The target was methionine aminopeptidase from Saccharolobus solfataricus.

Target sequence: MTEDELNKLLLAGKIAAKARDEVSLDVKASAKVLDICEEVESIIIENKAFPSFPCNISINSEAAHYSPTINDEKRIPEGAVVKLDLGAHIDGFISDTAITISLDSRYQRLLDASKTALEAAITNFKAGLSIGEIGRVIEKVIRAQGYKPIRNLGGHLIRRYELHAGVFIPNVYERGLGVIQSDSVYAIEPFATDGGGEVVEGKSITIYSLKNPNIKGLSSRENELIDFIYTRFNYLPFSERWLKEFSTNVDELRNNIKNLVKKGALRGYPILIEIKKGVVSQFEHTVIVKGDSIIVSTKSL

Starting nanobody, numbered sequentially along the chain: QVQLVESGGGVVQPGRSLRLSCAASGFTFSYYDMGWYRQAPGKQRELVASISSSGGSTNYADSVKGRFTISRDNSKNTMYLQMNSLKPEDTAVYYCAAGRYYEYGLSYDYWGQGTQVTVSS

Structure prediction before any mutation:
Amino acid sequence: MTEDELNKLLLAGKIAAKARDEVSLDVKASAKVLDICEEVESIIIENKAFPSFPCNISINSEAAHYSPTINDEKRIPEGAVVKLDLGAHIDGFISDTAITISLDSRYQRLLDASKTALEAAITNFKAGLSIGEIGRVIEKVIRAQGYKPIRNLGGHLIRRYELHAGVFIPNVYERGLGVIQSDSVYAIEPFATDGGGEVVEGKSITIYSLKNPNIKGLSSRENELIDFIYTRFNYLPFSERWLKEFSTNVDELRNNIKNLVKKGALRGYPILIEIKKGVVSQFEHTVIVKGDSIIVSTKSL
Amino acid sequence: QVQLVESGGGVVQPGRSLRLSCAASGFTFSYYDMGWYRQAPGKQRELVASISSSGGSTNYADSVKGRFTISRDNSKNTMYLQMNSLKPEDTAVYYCAAGRYYEYGLSYDYWGQGTQVTVSS
Repeated sequence: MTEDELNKLLLAGKIAAKARDEVSLDVKASAKVLDICEEVESIIIENKAFPSFPCNISINSEAAHYSPTINDEKRIPEGAVVKLDLGAHIDGFISDTAITISLDSRYQRLLDASKTALEAAITNFKAGLSIGEIGRVIEKVIRAQGYKPIRNLGGHLIRRYELHAGVFIPNVYERGLGVIQSDSVYAIEPFATDGGGEVVEGKSITIYSLKNPNIKGLSSRENELIDFIYTRFNYLPFSERWLKEFSTNVDELRNNIKNLVKKGALRGYPILIEIKKGVVSQFEHTVIVKGDSIIVSTKSL
Repeated sequence: QVQLVESGGGVVQPGRSLRLSCAASGFTFSYYDMGWYRQAPGKQRELVASISSSGGSTNYADSVKGRFTISRDNSKNTMYLQMNSLKPEDTAVYYCAAGRYYEYGLSYDYWGQGTQVTVSS
């Protein structure tokens, strides 16, 4: 990791933290989810970065992977528990962070469980530590508060233009996951719930990424869309909201995306929902491991 | 030493049944979502069925709905695929896979070596 790469990681982290902390103040009953996520993305762009993935806004039992659609009318309900998950990148050097906001004071202990688990995980995070021991720390904190960690969802290794680079950071103890590597970037994201402790896929798909740009038998227009996606987002996730420059006809755009997913050029990411419809809390930071130290790139300014 | 070992493959006539098993070791089986994939000669590997870590939710490819049933027994660290009303189109190598959500979707970290299923007259 060069000093230039480190500086880009640190700046992307600061910008993501700024967006997170400023926009979380606007998470209120009756607010449109579209307005919230567009504000997040606007702050990132105004600060000379790009969103590393579409702003996620997940409510109550929704754990992850909902981003507003074009002209989305969804509003935050009274008493909602809202996960705001966002990230920034500079030249593919990524930050990833999330906060939970509860509009119902009865859920404060649930929020504290995932937040304290994140703090404990970061305190123990170091090169050479077994990755499964991070899961032990998270699990212990969450269960001590009377909640369950979500066992089939977790954090991940980050690389340049790779939001998820193939290493899982668990929310439960597990052996055989290898060790934390120096000169590496990780997302740590404890999920706590009063439900069953696992997620399943829902039906809504609002987030996509490029899977295979070399699929044969595509129309000229479909190939143009793939080139547009690759040029703008590389392999990072994207929203239909970011494709308006390519096509202003929303129905045509959605049909093109659907066809490209069906043909295997794009991957769609269904919303993740707690299996018992329990309420979910998430807190997340991006951590840079450099030598014998760690840097939390997304810490509050 | 994660291992996923498939068994129960073979040669059967159309309309008959087979039951595949996947024995897991070297990891905490109850923490992982599980899937059955298949790959026919000259084709891409495709998802056949998946099951959540608790067994409480299942998904099936359209081509096998109503004919195949996925299940798991977490006390035995084993996943199953009951394949009824087999068709020649079901001929493939069937793979067991285990994964978790740490990407924008289920990511399968562990794979078995596969078991051959052949459906022919």

Every structure and binding effect described here was predicted by computation, not measured.

The first trial put tryptophan in place of Tyr104 and histidine in place of Tyr110, both in the binder's CDR3 loop. The pair slightly weakened the predicted interaction. Trp104 occupied the same largely hydrophobic pocket, lined by the target's Phe53, His65, Leu163, Ile207, Pro237 and Tyr269, but traded a hydrogen bond to target Asn56 for one from its backbone to target His164. His110 lost the tyrosine's glancing contact with target Gly176 and Leu177. Neither mutation was kept.

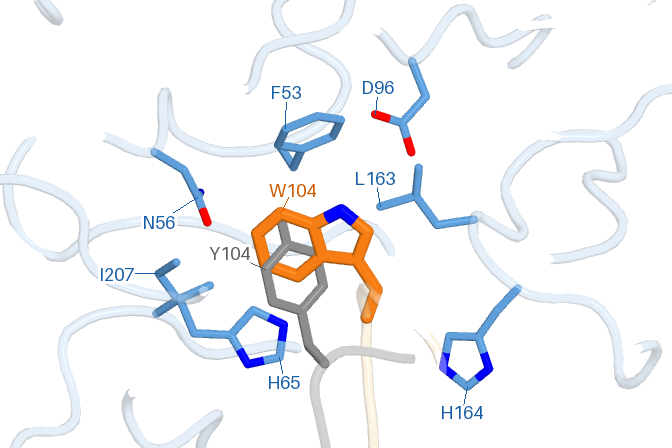
Tryptophan (orange) in place of Tyr104 (gray), with target residues including Phe53, Asn56 and His164 in blue. Here and below, any dashes link polar atoms that lie close in one sampled model; the discussion ignores those that don't recur across predictions.

The second trial combined tryptophan in place of Tyr104 with asparagine in place of Asp33, in CDR1. Relative to the current lead, still the starting design, this probably reduced predicted binding. Asn33 preserved a hydrogen bond to target Asn152 and removed a negative charge near target Glu198, a seemingly harmless change. Trp104 again lacked the hydrogen bond to target Asn56, a possible cost in both trials.

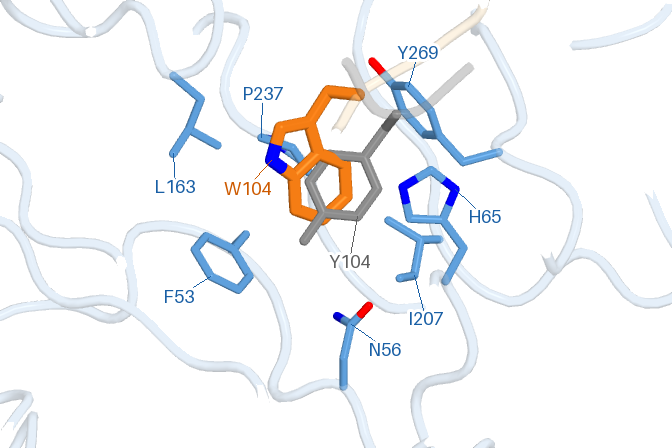
Tryptophan in place of Tyr104, among target residues including Asn56, Pro237 and Tyr269.

The third trial introduced glycine in place of Ser53 in CDR2, with lysine in place of Glu103, tryptophan in place of Tyr104 and aspartate in place of Ser107 in CDR3. Carrying these, the modelled complex appeared more stable, and the variant became the current lead. Where Glu103 had rested against target His164, Lys103 formed salt bridges with the target's Asp85, Asp96 and Glu284, an acidic cluster suited to a positive charge. Asp107 gained a hydrogen bond to target His164. Gly53 gave up the serine's side-chain bonds to target Arg151 and Glu198 but kept a backbone bond to the latter. No single mutation could be credited.

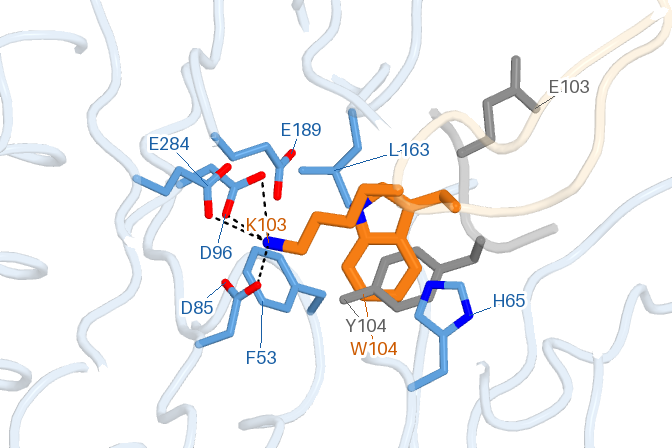
Tryptophan in place of Tyr104 and lysine in place of Glu103, with target Phe53, Asp85, Asp96 and Glu284.

The fourth trial, histidine in place of Tyr102 with tyrosine in place of Asp107, was classed as neutral for predicted affinity and was not retained. The smaller His102 still touched target Gly166 and Phe168 but lost His164, Val167 and a hydrogen bond to the Gly166 backbone. Tyr107 kept the hydrogen bond to target His164 and added packing against it. The changes may have cancelled, or each may have mattered little.

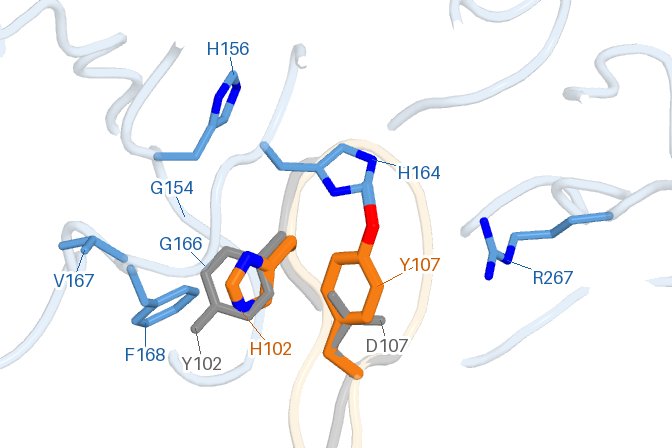
Histidine in place of Tyr102 and tyrosine in place of Asp107, near target His164, Gly166 and Phe168.

In the fifth trial, serine in place of Lys103, phenylalanine in place of Trp104 and tyrosine in place of Asp107 left the nanobody a stronger predicted binder. All three entered the current lead. Ser103 exchanged the salt bridges for hydrogen bonds to the target backbone at Leu163 and His164. Phe104 held the pocket, touched target Asn56 and bonded through its backbone to target His65, while Tyr107 lay against target His164 and Arg267. The salt bridges thus seemed dispensable, perhaps because stripping water from charged groups offsets much of their attraction.

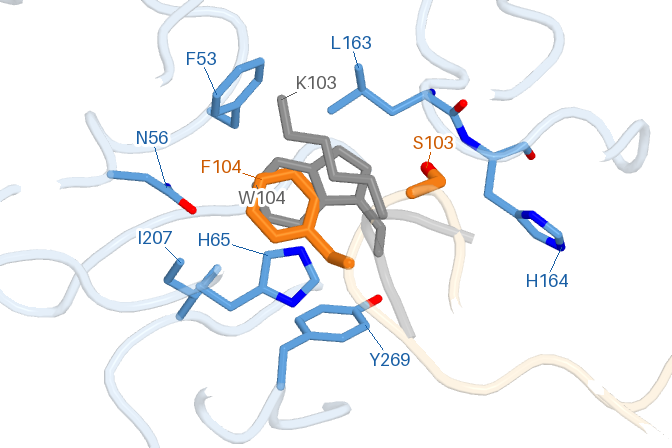
Phenylalanine in place of Trp104 and serine in place of Lys103, with target Asn56, His65, Leu163 and His164.

The sixth trial put tyrosine in place of Gly53 and methionine in place of Tyr102. It was a heavy loser for predicted binding and was discarded. Gly53 had bonded through its backbone to target Glu198, and Tyr102 had covered the target patch around Gly166 and Phe168. The variant could not be placed reliably on the target, leaving no new contacts to interpret. Crowding by a bulky ring at binder position 53 was one plausible cause, though methionine could not be excluded.

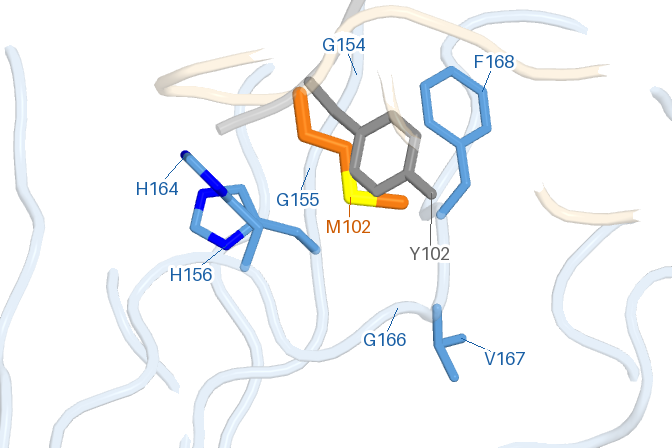
Methionine in place of Tyr102, with target His156, His164 and Phe168.

The seventh trial used asparagine in place of Asp33, lysine in place of Ser103 and serine in place of Tyr107. Together they weakened the predicted interaction, and the current lead stood. Lys103 reached the acidic cluster again but lacked the serine's hydrogen bonds to the target backbone. Ser107 lost the ring's contacts with target His164 and Arg267, and binder Tyr102 lost some packing too. Asn33 still bonded to target Asn152. Better charge matching apparently did not repay these losses.

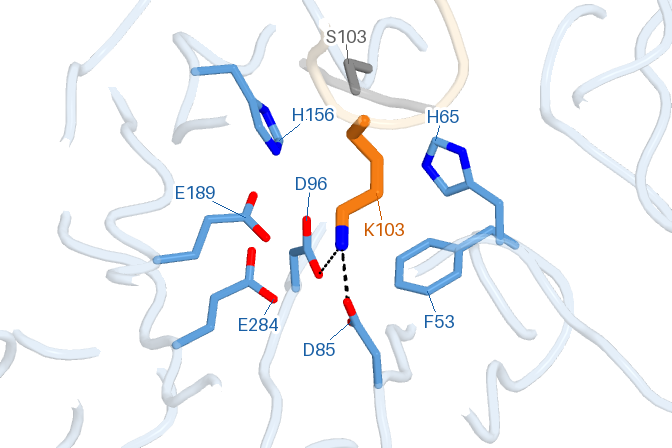
Lysine in place of Ser103, with target Asp85, Asp96, Glu189 and Glu284.

The eighth trial tested arginine in place of Ser50, in CDR2. It did essentially nothing to predicted binding and was not adopted. The serine had made no lasting contact, whereas the longer arginine formed a salt bridge with target Glu201. Binder Ser52 meanwhile lost its hydrogen bond to target Glu198, which may have offset the gain.

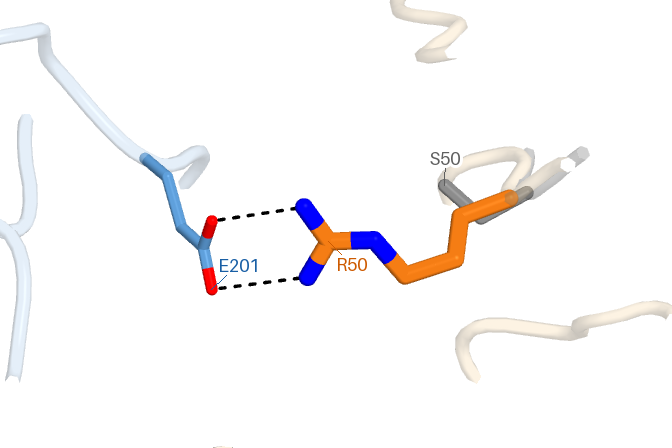
Arginine in place of Ser50, with target Glu201.

The ninth trial put lysine in place of Ser103 and threonine in place of Tyr107. With these, the modelled complex appeared slightly less stable than the current lead, and both were dropped. Lys103 again traded hydrogen bonds to the target backbone for salt bridges. Thr107 lost target Arg267 but still touched His164. That remaining contact, or the retention of binder Asp33, might explain why the decline was milder than in the seventh trial.

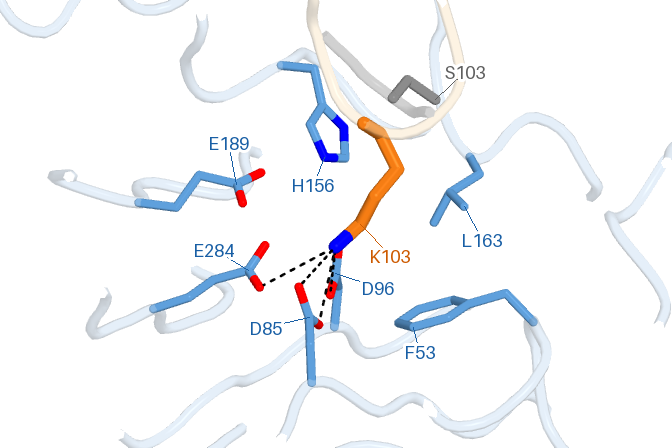
Lysine in place of Ser103, among target residues including Asp85, Asp96, His156 and Glu284.

The tenth trial, arginine in place of Ser50 with histidine in place of Tyr102, fell in the computed affinity-neutral class, leaving the current lead unchanged. Arg50 again paired with target Glu201. His102 covered less of the target than tyrosine had, but hydrogen-bonded to His164 and stayed against Phe168. Hydrogen bonds from binder Ser52, Phe104 and Leu106 disappeared, so gains and losses may have balanced.

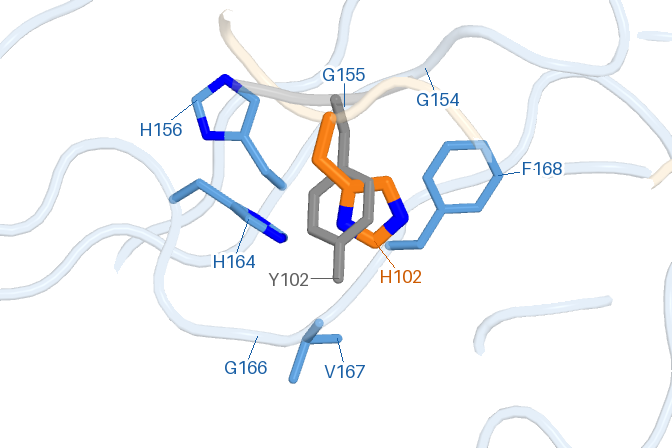
Histidine in place of Tyr102, near target His156, His164 and Phe168.

In the eleventh trial, arginine in place of Ser50, glycine in place of Ser103 and methionine in place of Phe104 made the nanobody a slightly stronger predicted binder, and this became the current lead. Arg50 bridged to target Glu201. Gly103 lost the serine's contacts but made a backbone hydrogen bond to target His65. Flexible, nonpolar Met104 kept most of the pocket, though not target Phe53, Asn56 or its own bond to His65. The contacts did not clearly explain the gain, and arginine alone had been neutral.

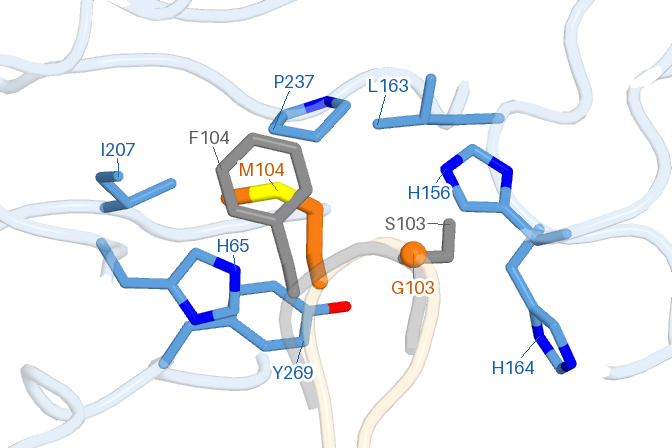
Methionine in place of Phe104 and glycine in place of Ser103, with target His65, Leu163, Ile207 and Tyr269.

The twelfth trial, glutamine in place of Tyr102, could be called neutral for predicted binding and was not carried forward. Tyrosine had touched target His156, His164, Gly166, Val167 and Phe168, of which glutamine kept only Phe168. Elsewhere, binder Met104 and Tyr107 gained hydrogen bonds to target His65 and Arg267, respectively. Either these compensated, or the ring contributed less than its broad footprint suggested.

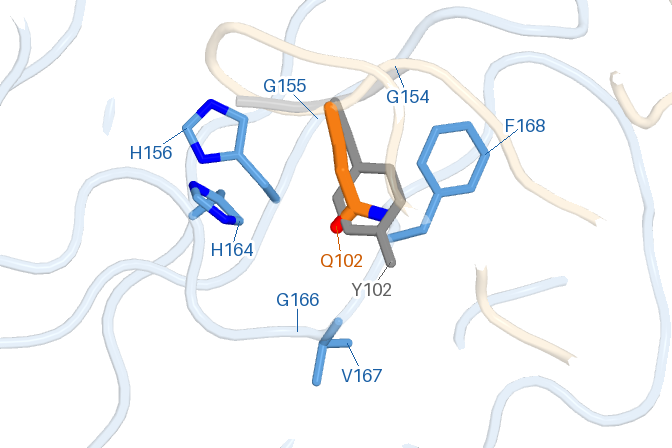
Glutamine in place of Tyr102, with target Gly166, Val167 and Phe168.

The thirteenth trial put serine in place of Arg100, in CDR3. This single mutation greatly weakened the predicted interaction and was rejected. Arg100 had lain against target Asn152 and Phe168 while forming a salt bridge with Glu174. No dependable bound arrangement emerged for the variant. A short, uncharged serine presumably could replace neither the packing nor the ion pair.

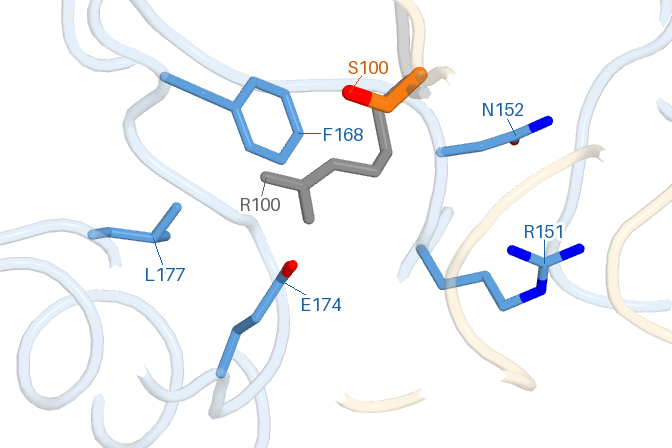
Serine in place of Arg100, with target Asn152, Phe168 and Glu174.

The fourteenth trial combined histidine in place of Tyr102, tryptophan in place of Tyr108 and histidine in place of Tyr110. Their effect on predicted binding was essentially nil, and the current lead remained. His102 kept a smaller footprint on target Gly166 and Phe168 and made a backbone hydrogen bond to His164. Binder position 108 had no steady hold on the target with either ring, and position 110 lost only a marginal contact.

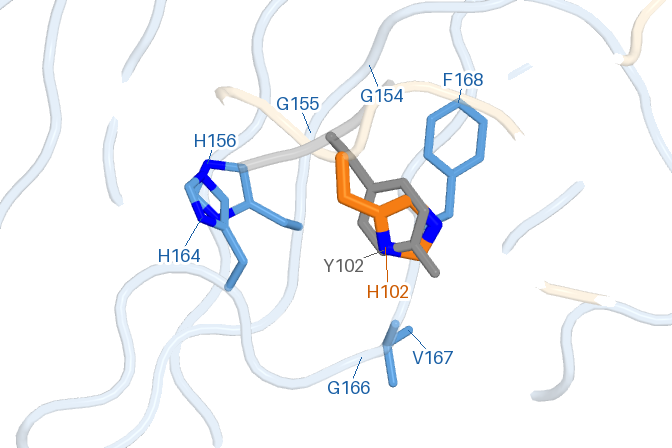
Histidine in place of Tyr102, beside target His164, Gly166 and Phe168.

The best design overall came from the eleventh trial and was predicted to bind far better than the start. It carried arginine in place of Ser50, glycine in place of both Ser53 and Glu103, methionine in place of Tyr104 and tyrosine in place of Ser107.

Final sequence: QVQLVESGGGVVQPGRSLRLSCAASGFTFSYYDMGWYRQAPGKQRELVARISGSGGSTNYADSVKGRFTISRDNSKNTMYLQMNSLKPEDTAVYYCAAGRYYGMGLYYDYWGQGTQVTVSS

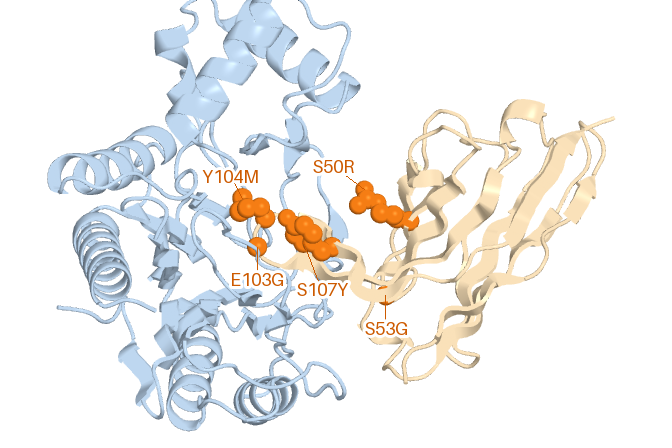
The final complex, with the target pale blue, the binder pale orange and side chains that differ from the start as orange spheres.

Against this target, the predictions most clearly favored arginine at binder position 100, facing target Glu174 and Phe168. Binder Tyr101 paired with the target backbone at Asn152 and Gly154, and binder Tyr31, Tyr32 and Ser54 added contacts, though none of these was varied. The stronger designs combined a small residue at 103, phenylalanine or methionine in the pocket at 104, and tyrosine at 107 against target His164 and Arg267, all preferences inferred from grouped mutations. Binder position 102 tolerated histidine or glutamine, and position 50 took serine or arginine. The predictions argued against serine at 100 and against pairing tyrosine at 53 with methionine at 102. More mildly, they disfavored giving up the small residue at 103 and the ring at 107 for a lysine reaching the target's acidic cluster.